Redesigning a helical minibinder against an anti-sigma factor antagonist

The site posed a problem of mixed chemistry: leucines, isoleucines and valines lay among serines, glutamines and charged groups. A binder had to bury the greasy surface without leaving polar atoms stranded away from both water and a partner. The target was the anti-sigma factor antagonist of Desulfocurvibacter africanus, and the binder had 90 residues.

Target sequence: MEEFRVDTIGEARVIRFAGEITMDNAQELKNRGRQVVEGQGRAVVMDLSKVTFIDSSGIGFLIVLKSRCDEAGKRFALLSPSVQVRKTLRLVQLDAIFPVAANEGDMARILSL

Starting binder: MKLSFKYLKKLLKIFLKTIKKTIKKVKNPEDKEKLEKLEQKIEELIKKKGNRDDLKKEFKELVKQAKPYLGDISKFLLDLFDFVFYFDDQ

Here is the predicted structure of the unmutated complex.
Amino acid sequence: MEEFRVDTIGEARVIRFAGEITMDNAQELKNRGRQVVEGQGRAVVMDLSKVTFIDSSGIGFLIVLKSRCDEAGKRFALLSPSVQVRKTLRLVQLDAIFPVAANEGDMARILSL
Amino acid sequence: MKLSFKYLKKLLKIFLKTIKKTIKKVKNPEDKEKLEKLEQKIEELIKKKGNRDDLKKEFKELVKQAKPYLGDISKFLLDLFDFVFYFDDQ
Repeated sequence: MEEFRVDTIGEARVIRFAGEITMDNAQELKNRGRQVVEGQGRAVVMDLSKVTFIDSSGIGFLIVLKSRCDEAGKRFALLSPSVQVRKTLRLVQLDAIFPVAANEGDMARILSL
Repeated sequence: MKLSFKYLKKLLKIFLKTIKKTIKKVKNPEDKEKLEKLEQKIEELIKKKGNRDDLKKEFKELVKQAKPYLGDISKFLLDLFDFVFYFDDQ
């Protein structure tokens, strides 16, 4: 079961996703994410609070999404990744690339907005 | 969604850090020597000027060269790079 919603919080577009991010859906998520990056707002946030599983292809998608935000001059952050996701990012040394907001209250500070 | 030259350099620096960590853990002296040569090639590539397509091509080749010498955690990173290249090619 997939849920993909886009909310607006201040100047940020927040992508709410529930379920797994794997090769099976990463290309569709890339396409939908591109539309969000090309849309309104100064920031894109990927809400991972309901993401139950992510593999190397899913993290590859996050890298490409971040790269697209950088090209568009937009800020990017992950919102509420699980302990497991954060551990995985540290193990592959991607924690420095992805700003992380633990909750919505931290988003403005993390995005520097 | 094309990765920029600058962004590919960021990923190369992450790759380099992983290779350096692997060198510290590896016990087989032949594997260690090969990884040290790969480390040097990555360092040289990071310093190179050029365009993103040439950088990407050389980066892909270095990823291929690393695969025989890396354990499970490093394999995850290399698979991740392969998916990044795949999405970039689209």

Structures and outcomes alike came from computation, and nothing was measured in an assay. At the outset, the binder's helices 1 and 4 and its N-terminal loop faced the target. Every mutation below was in the binder, and each variant was compared with the parent sequence, the best design up to that point.

Were the binder to take on Y7->M + T18->N, the predicted result would be a large improvement in binding. In helix 1, M7 kept the tyrosine's contacts with target I63, K66 and S67 and also reached I97, perhaps because a flexible, nonpolar chain fitted there better than a rigid ring. N18 gave up the threonine's hydrogen bond to target Q93, while binder S4 gained a backbone hydrogen bond to target S67. This variant became the parent sequence.

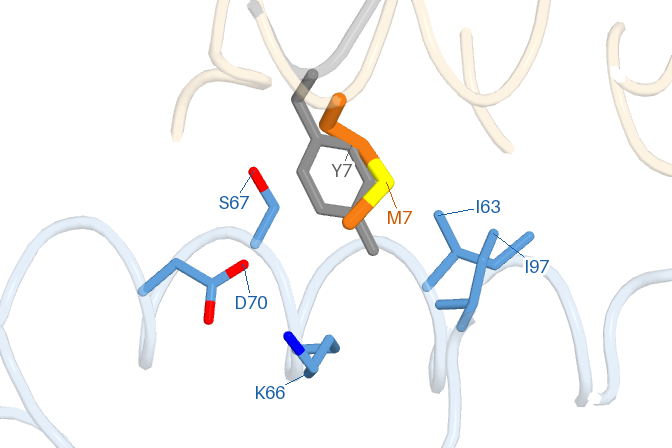
Y7->M beside target I63, K66, S67 and I97, with the old side chain in gray, the new one in orange and target residues in blue. In every panel, a dashed line is a polar contact in that particular model; the text follows the consensus of the predictions, so the two can differ.

The computed binding verdict on V84->A was steady. In helix 4, valine had rested against target G60 and I63, whereas alanine only grazed G60 and V64. The two extra methyl groups apparently contributed little, and the parent sequence stayed.

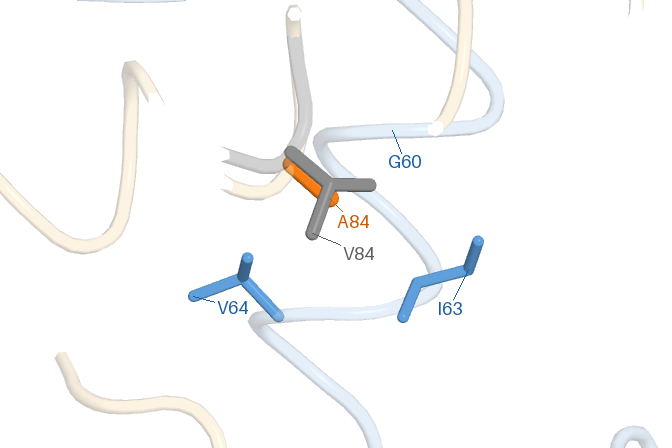
V84->A with target G60, I63 and V64.

N18->T was evaluated next, and the predicted effect on binding was neutral. Threonine restored the hydrogen bond to target Q93, where asparagine had only brushed L91 and V92. Since this reversal cost nothing evident, the earlier gain most likely came from M7. N18 was retained.

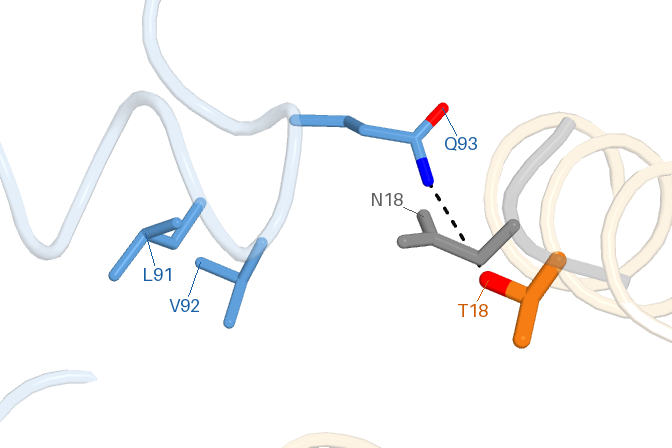
N18->T with target L91, V92 and Q93.

As far as modelled binding went, F83->T + Y86->E + F87->E was detrimental. Three rings left helix 4 together. T83 and E86 lost their hold on target M23, and E87 formed a salt bridge with target K30 but gave up A26, G60 and F61. One exposed ion pair probably could not repay so much lost packing, though the cost could not be assigned to one mutation.

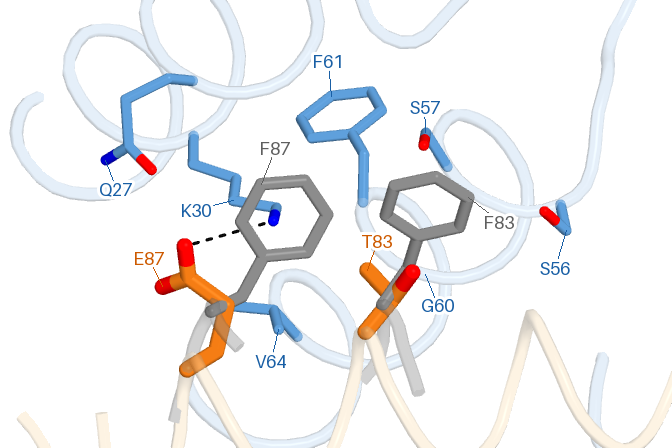
F87->E and F83->T with target Q27, K30, S56, S57, G60, F61 and V64.

Under N18->V + Q90->E, predicted affinity moved downward. V18 had no stable contact, and the C-terminal E90 skimmed target Q27 and K30 just as glutamine had, forming no salt bridge. These small contact changes did not explain the loss.

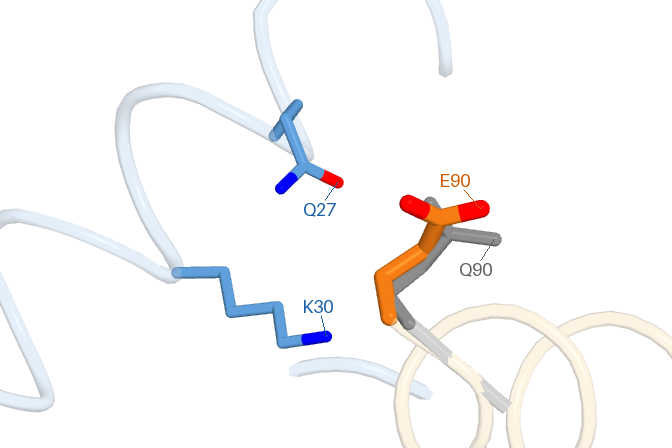
Q90->E beside target Q27 and K30.

With D79->P, the expected result was a loss of binding. Both residues lay at the fringe of target S56, but binder F83 lost its contact with S56, and binder V84 its contact with I63. Proline lacks the amide hydrogen that a helix needs, so it may have distorted this stretch of helix 4.

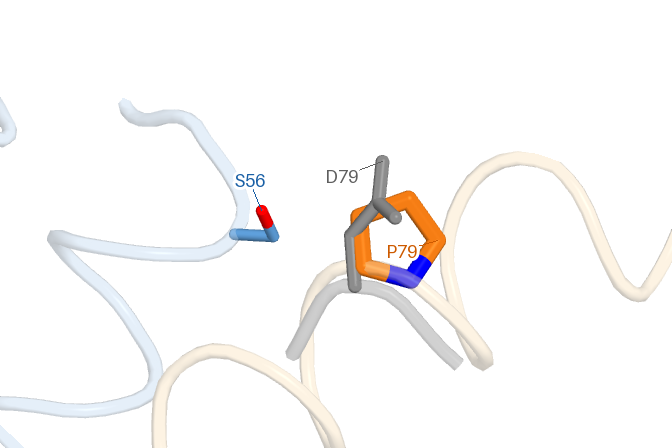
D79->P next to target S56.

For L11->A + V84->T, the verdict was worse predicted binding. A11 in helix 1 no longer reached target I63, while T84 kept I63 but lost G60. The earlier tolerance of alanine at 84 cast suspicion on the shortened residue 11, although placing threonine's hydroxyl against a nonpolar surface might also have cost something.

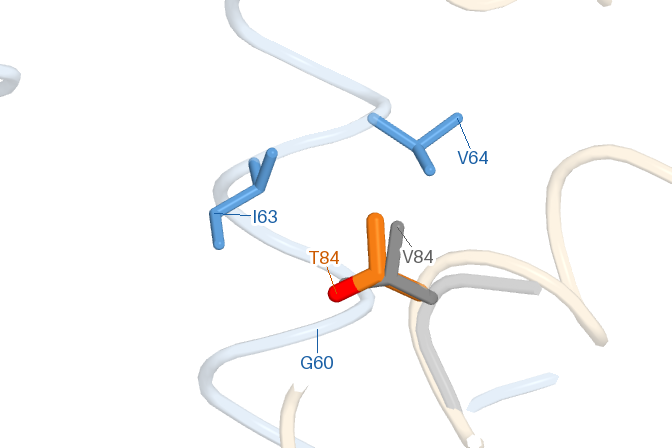
V84->T with target G60, I63 and V64.

L80->V was assessed for its effect on binding, and the computed call was favorable. Leucine had touched target I59 and I63; valine met S56, I59 and L94, and binder L77 now reached target V92 and L94. The shorter side chain may have let helix 4 settle more snugly on this hydrophobic patch. V80 entered the parent sequence.

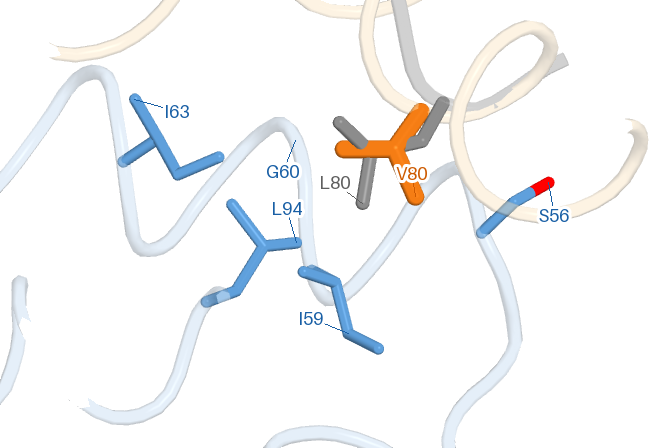
L80->V among target S56, I59, G60, I63 and L94.

For binding the target, L11->F + K17->E + F87->M was predicted to be detrimental. F11 added target I97 to its I63 contact, but E17 drew away from Q93, and M87 lost A26, Q27, G60 and F61 while keeping K30 and gaining V64. Binder S4 also lost its hydrogen bonds to target S67. Methionine seemed a poor substitute for the broad ring, though the mutations were not separated.

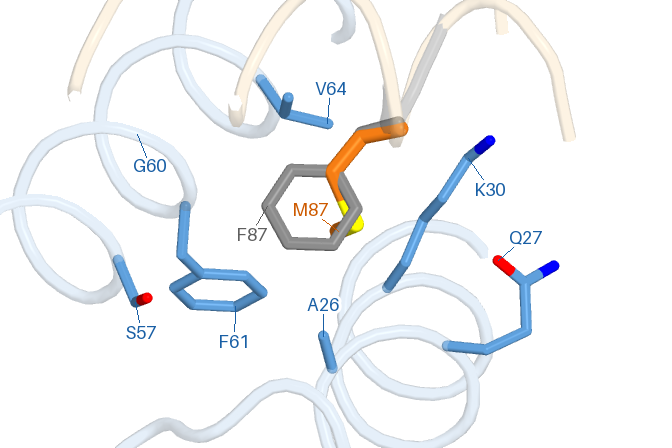
F87->M with target A26, Q27, K30, S57, G60, F61 and V64.

Under K2->Q + V80->L + F87->D, modelled affinity fell sharply. Q2 remained peripheral in the N-terminal loop, and L80 undid the previous gain. D87 made a salt bridge with target K30 but abandoned the rest of the phenylalanine's site. As with glutamate, charge pairing appeared not to replace aromatic packing, although the reversal at 80 probably shared the blame.

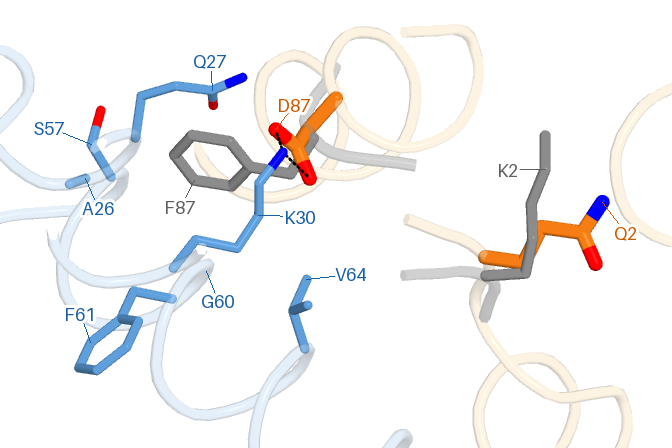
F87->D and K2->Q, with target A26, Q27, K30, S57, G60, F61 and V64.

Were the binder to carry L11->K + K21->G + F76->W, a large loss of binding would be expected. The complex could not be modelled reliably, so no new contacts could be read. L11 had covered target I63, K21 had lain near L91 and Q93, and F76 had fitted against D55, S56, I59 and T88. A buried charge, a helix loosened by glycine and an oversized ring were all plausible causes.

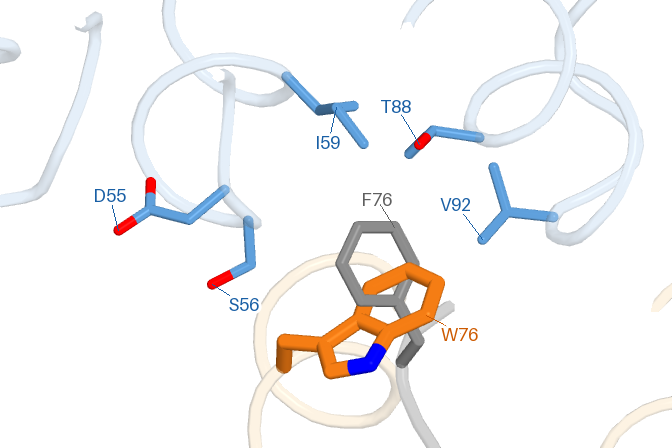
F76->W with target D55, S56, I59, T88 and V92.

The modelled verdict on L77->Q + V80->T + F83->Y was steady binding. Q77 exchanged nonpolar contacts with target V92 and L94 for a hydrogen bond to the V92 backbone. T80, shaped like valine, kept target I59 and L94, and Y83 kept M23, S56 and S57. Preserving shape at 80 and 83 may have made the added polarity tolerable. The parent sequence was unchanged.

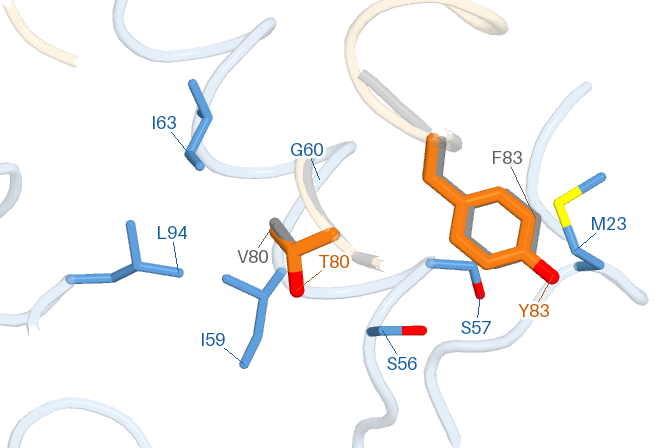
V80->T and F83->Y with target M23, S56, S57, I59, G60, I63 and L94.

V80->P was evaluated, and the predicted call on binding was unfavorable. Proline touched the same target residues as valine, S56, I59 and L94, but binder F76, a turn away, lost target D55 and S56. As at 79, the likely trouble was a disturbed helical backbone.

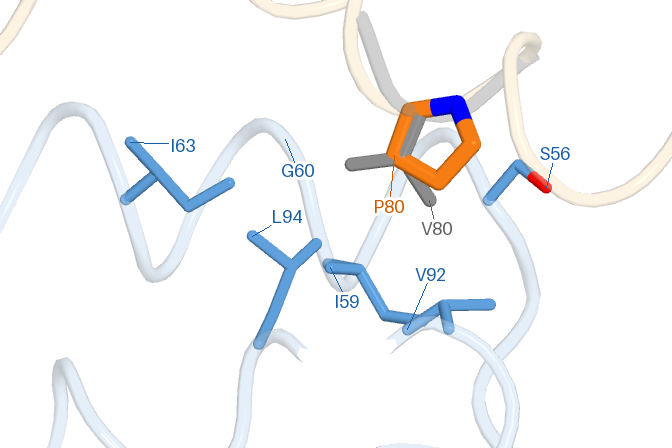
V80->P among target S56, I59, G60, I63, V92 and L94.

In terms of computed binding, K21->T + L77->V + F83->H was neutral and was not adopted. T21 lost a marginal contact, and V77 kept target V92 but not L94. H83 held target M23, S56 and S57 and added a hydrogen bond to S56. Together with tyrosine, this suggested that position 83 accepted various flat rings.

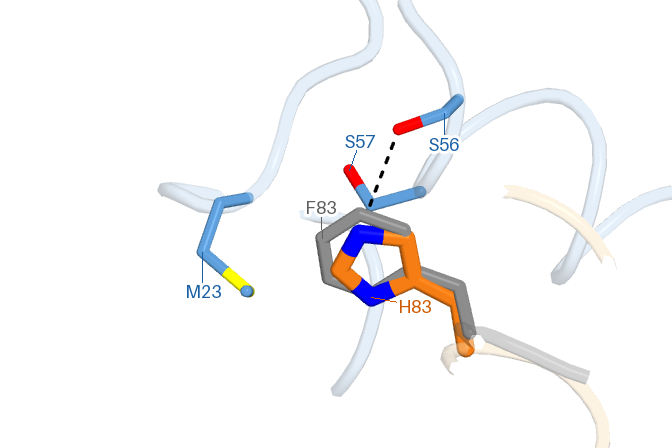
F83->H with target M23, S56 and S57.

Under S4->T + I73->P + Q90->N, predicted affinity moved upward. T4 preserved serine's hydrogen bonds to target S67 and its contact with E71. P73 loosened the isoleucine's contact with target L91, but sat near the start of helix 4, where proline is more easily accommodated. N90 gained backbone hydrogen bonds with target Q27 and K30, possibly securing the C-terminus. No mutation could be credited alone, and all three passed into the parent sequence.

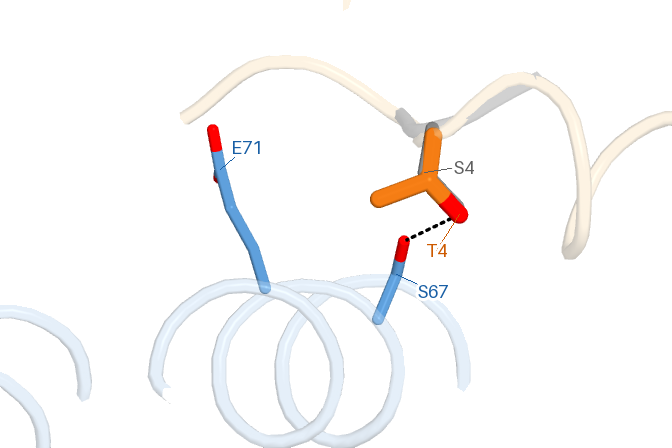
S4->T beside target S67 and E71.

Adding K10->E + N18->T + S74->G left predicted binding essentially unchanged. E10 removed a positive charge from near target K66 but formed no salt bridge. T18 kept a hydrogen bond to target Q93 and lost the one N18 now made to the V92 backbone, while position 74 stayed out of contact. Relieving the repulsion brought no net benefit in this combination, and the parent sequence stood.

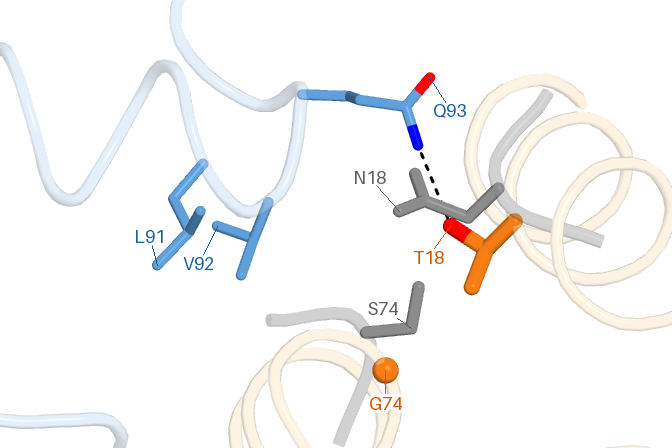
N18->T and S74->G, with target L91, V92 and Q93.

The verdict on L3->N + F76->L was weaker computed binding. N3 found a hydrogen bond to the backbone of target D70, but neighboring T4 lost its bonds to S67. L76 touched target S56 and V92, giving up the ring's contacts with D55, I59 and T88. Either the shifted loop or the smaller side chain could have been responsible.

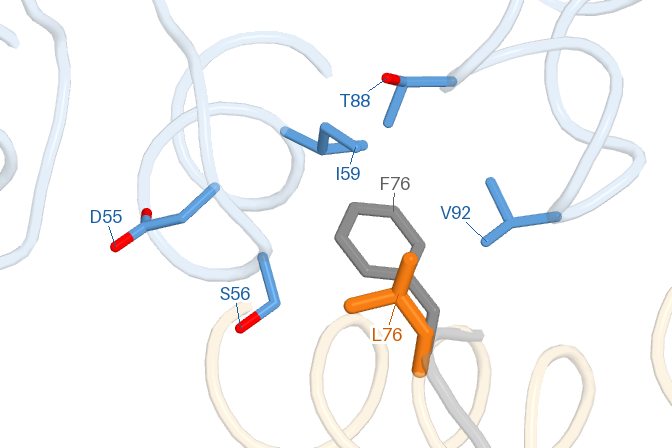
F76->L with target D55, S56, I59, T88 and V92.

When L11->H + I14->W was evaluated, the predicted call was strongly unfavorable. H11 still touched target I63 and hydrogen-bonded to S67, and W14 kept L94 and I97 but lost Q93. Meanwhile binder M7 lost target I63, and T4 lost its bonds to S67. The two rings may have crowded helix 1 out of position.

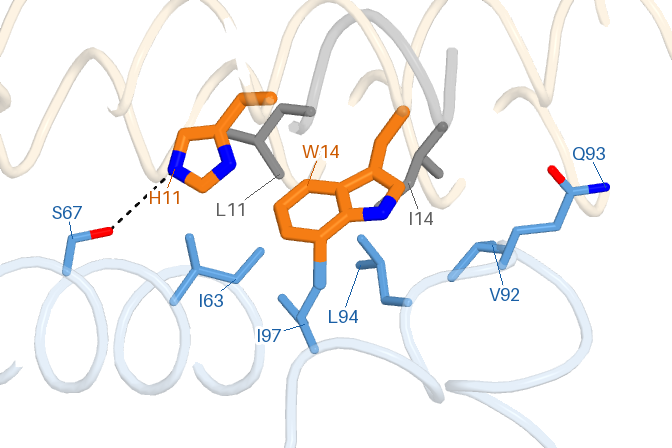
I14->W and L11->H with target I63, S67, V92, Q93, L94 and I97.

As far as expected binding went, L11->P was highly detrimental. Proline made no lasting contact where leucine had covered target I63, and again M7 lost I63 and T4 its bonds to S67. This mutation probably both removed packing and bent helix 1.

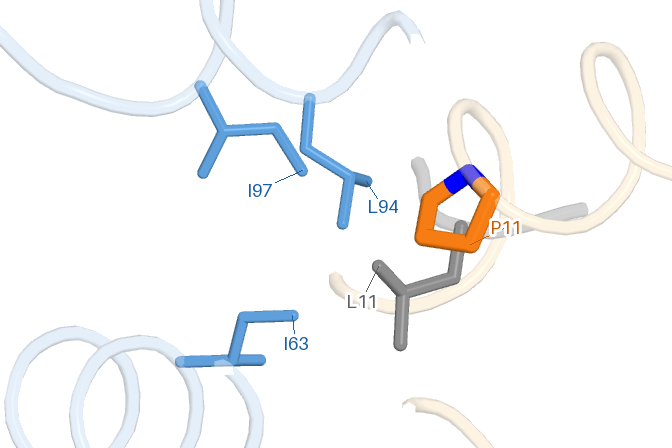
L11->P with target I63, L94 and I97.

The best design overall carried S4->T + Y7->M + T18->N + I73->P + L80->V + Q90->N. Its interface was modelled with confidence, and its predicted binding was far better than that of the starting binder.

Final binder: MKLTFKMLKKLLKIFLKNIKKTIKKVKNPEDKEKLEKLEQKIEELIKKKGNRDDLKKEFKELVKQAKPYLGDPSKFLLDVFDFVFYFDDN

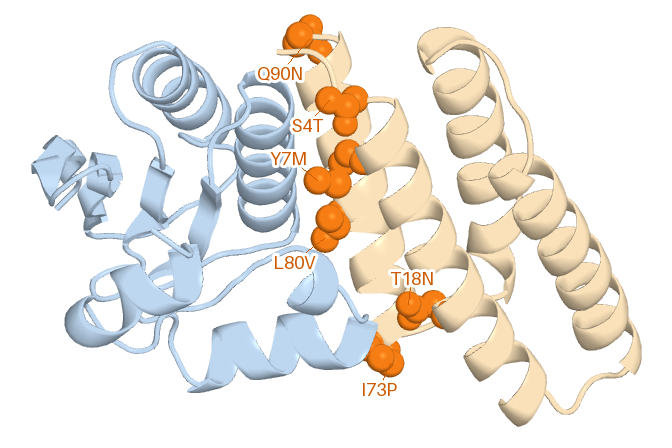
The final complex, with the target in pale blue, the binder in pale orange and side chains that differ from the start as orange spheres.

Taken together, the predictions favored well-fitted nonpolar side chains on two intact helices. On binder helix 1, they favored methionine at 7, leucine at 11 and isoleucine at 14, covering target I63, L94 and I97. On helix 4, they favored a compact, branched residue at 80 against target I59 and L94, a ring at 83 against M23, and phenylalanines at 76 and 87, the latter lying across target A26, K30, G60 and F61. The evidence for 14, 76, 83 and 87 came only from combined mutations. At the ends, the favored design used T4 and N90 to hydrogen-bond with target S67, Q27 and K30, while binder positions 18, 77 and 84 tolerated some change.

The predictions argued against proline within the contacting helices at 11, 79 or 80, and against trading the ring at 87 for a salt bridge. Variants that replaced L11 or put tryptophan at 14 or 76 also fared worse, and a new hydrogen bond was no assurance of better modelled binding when the surrounding packing suffered.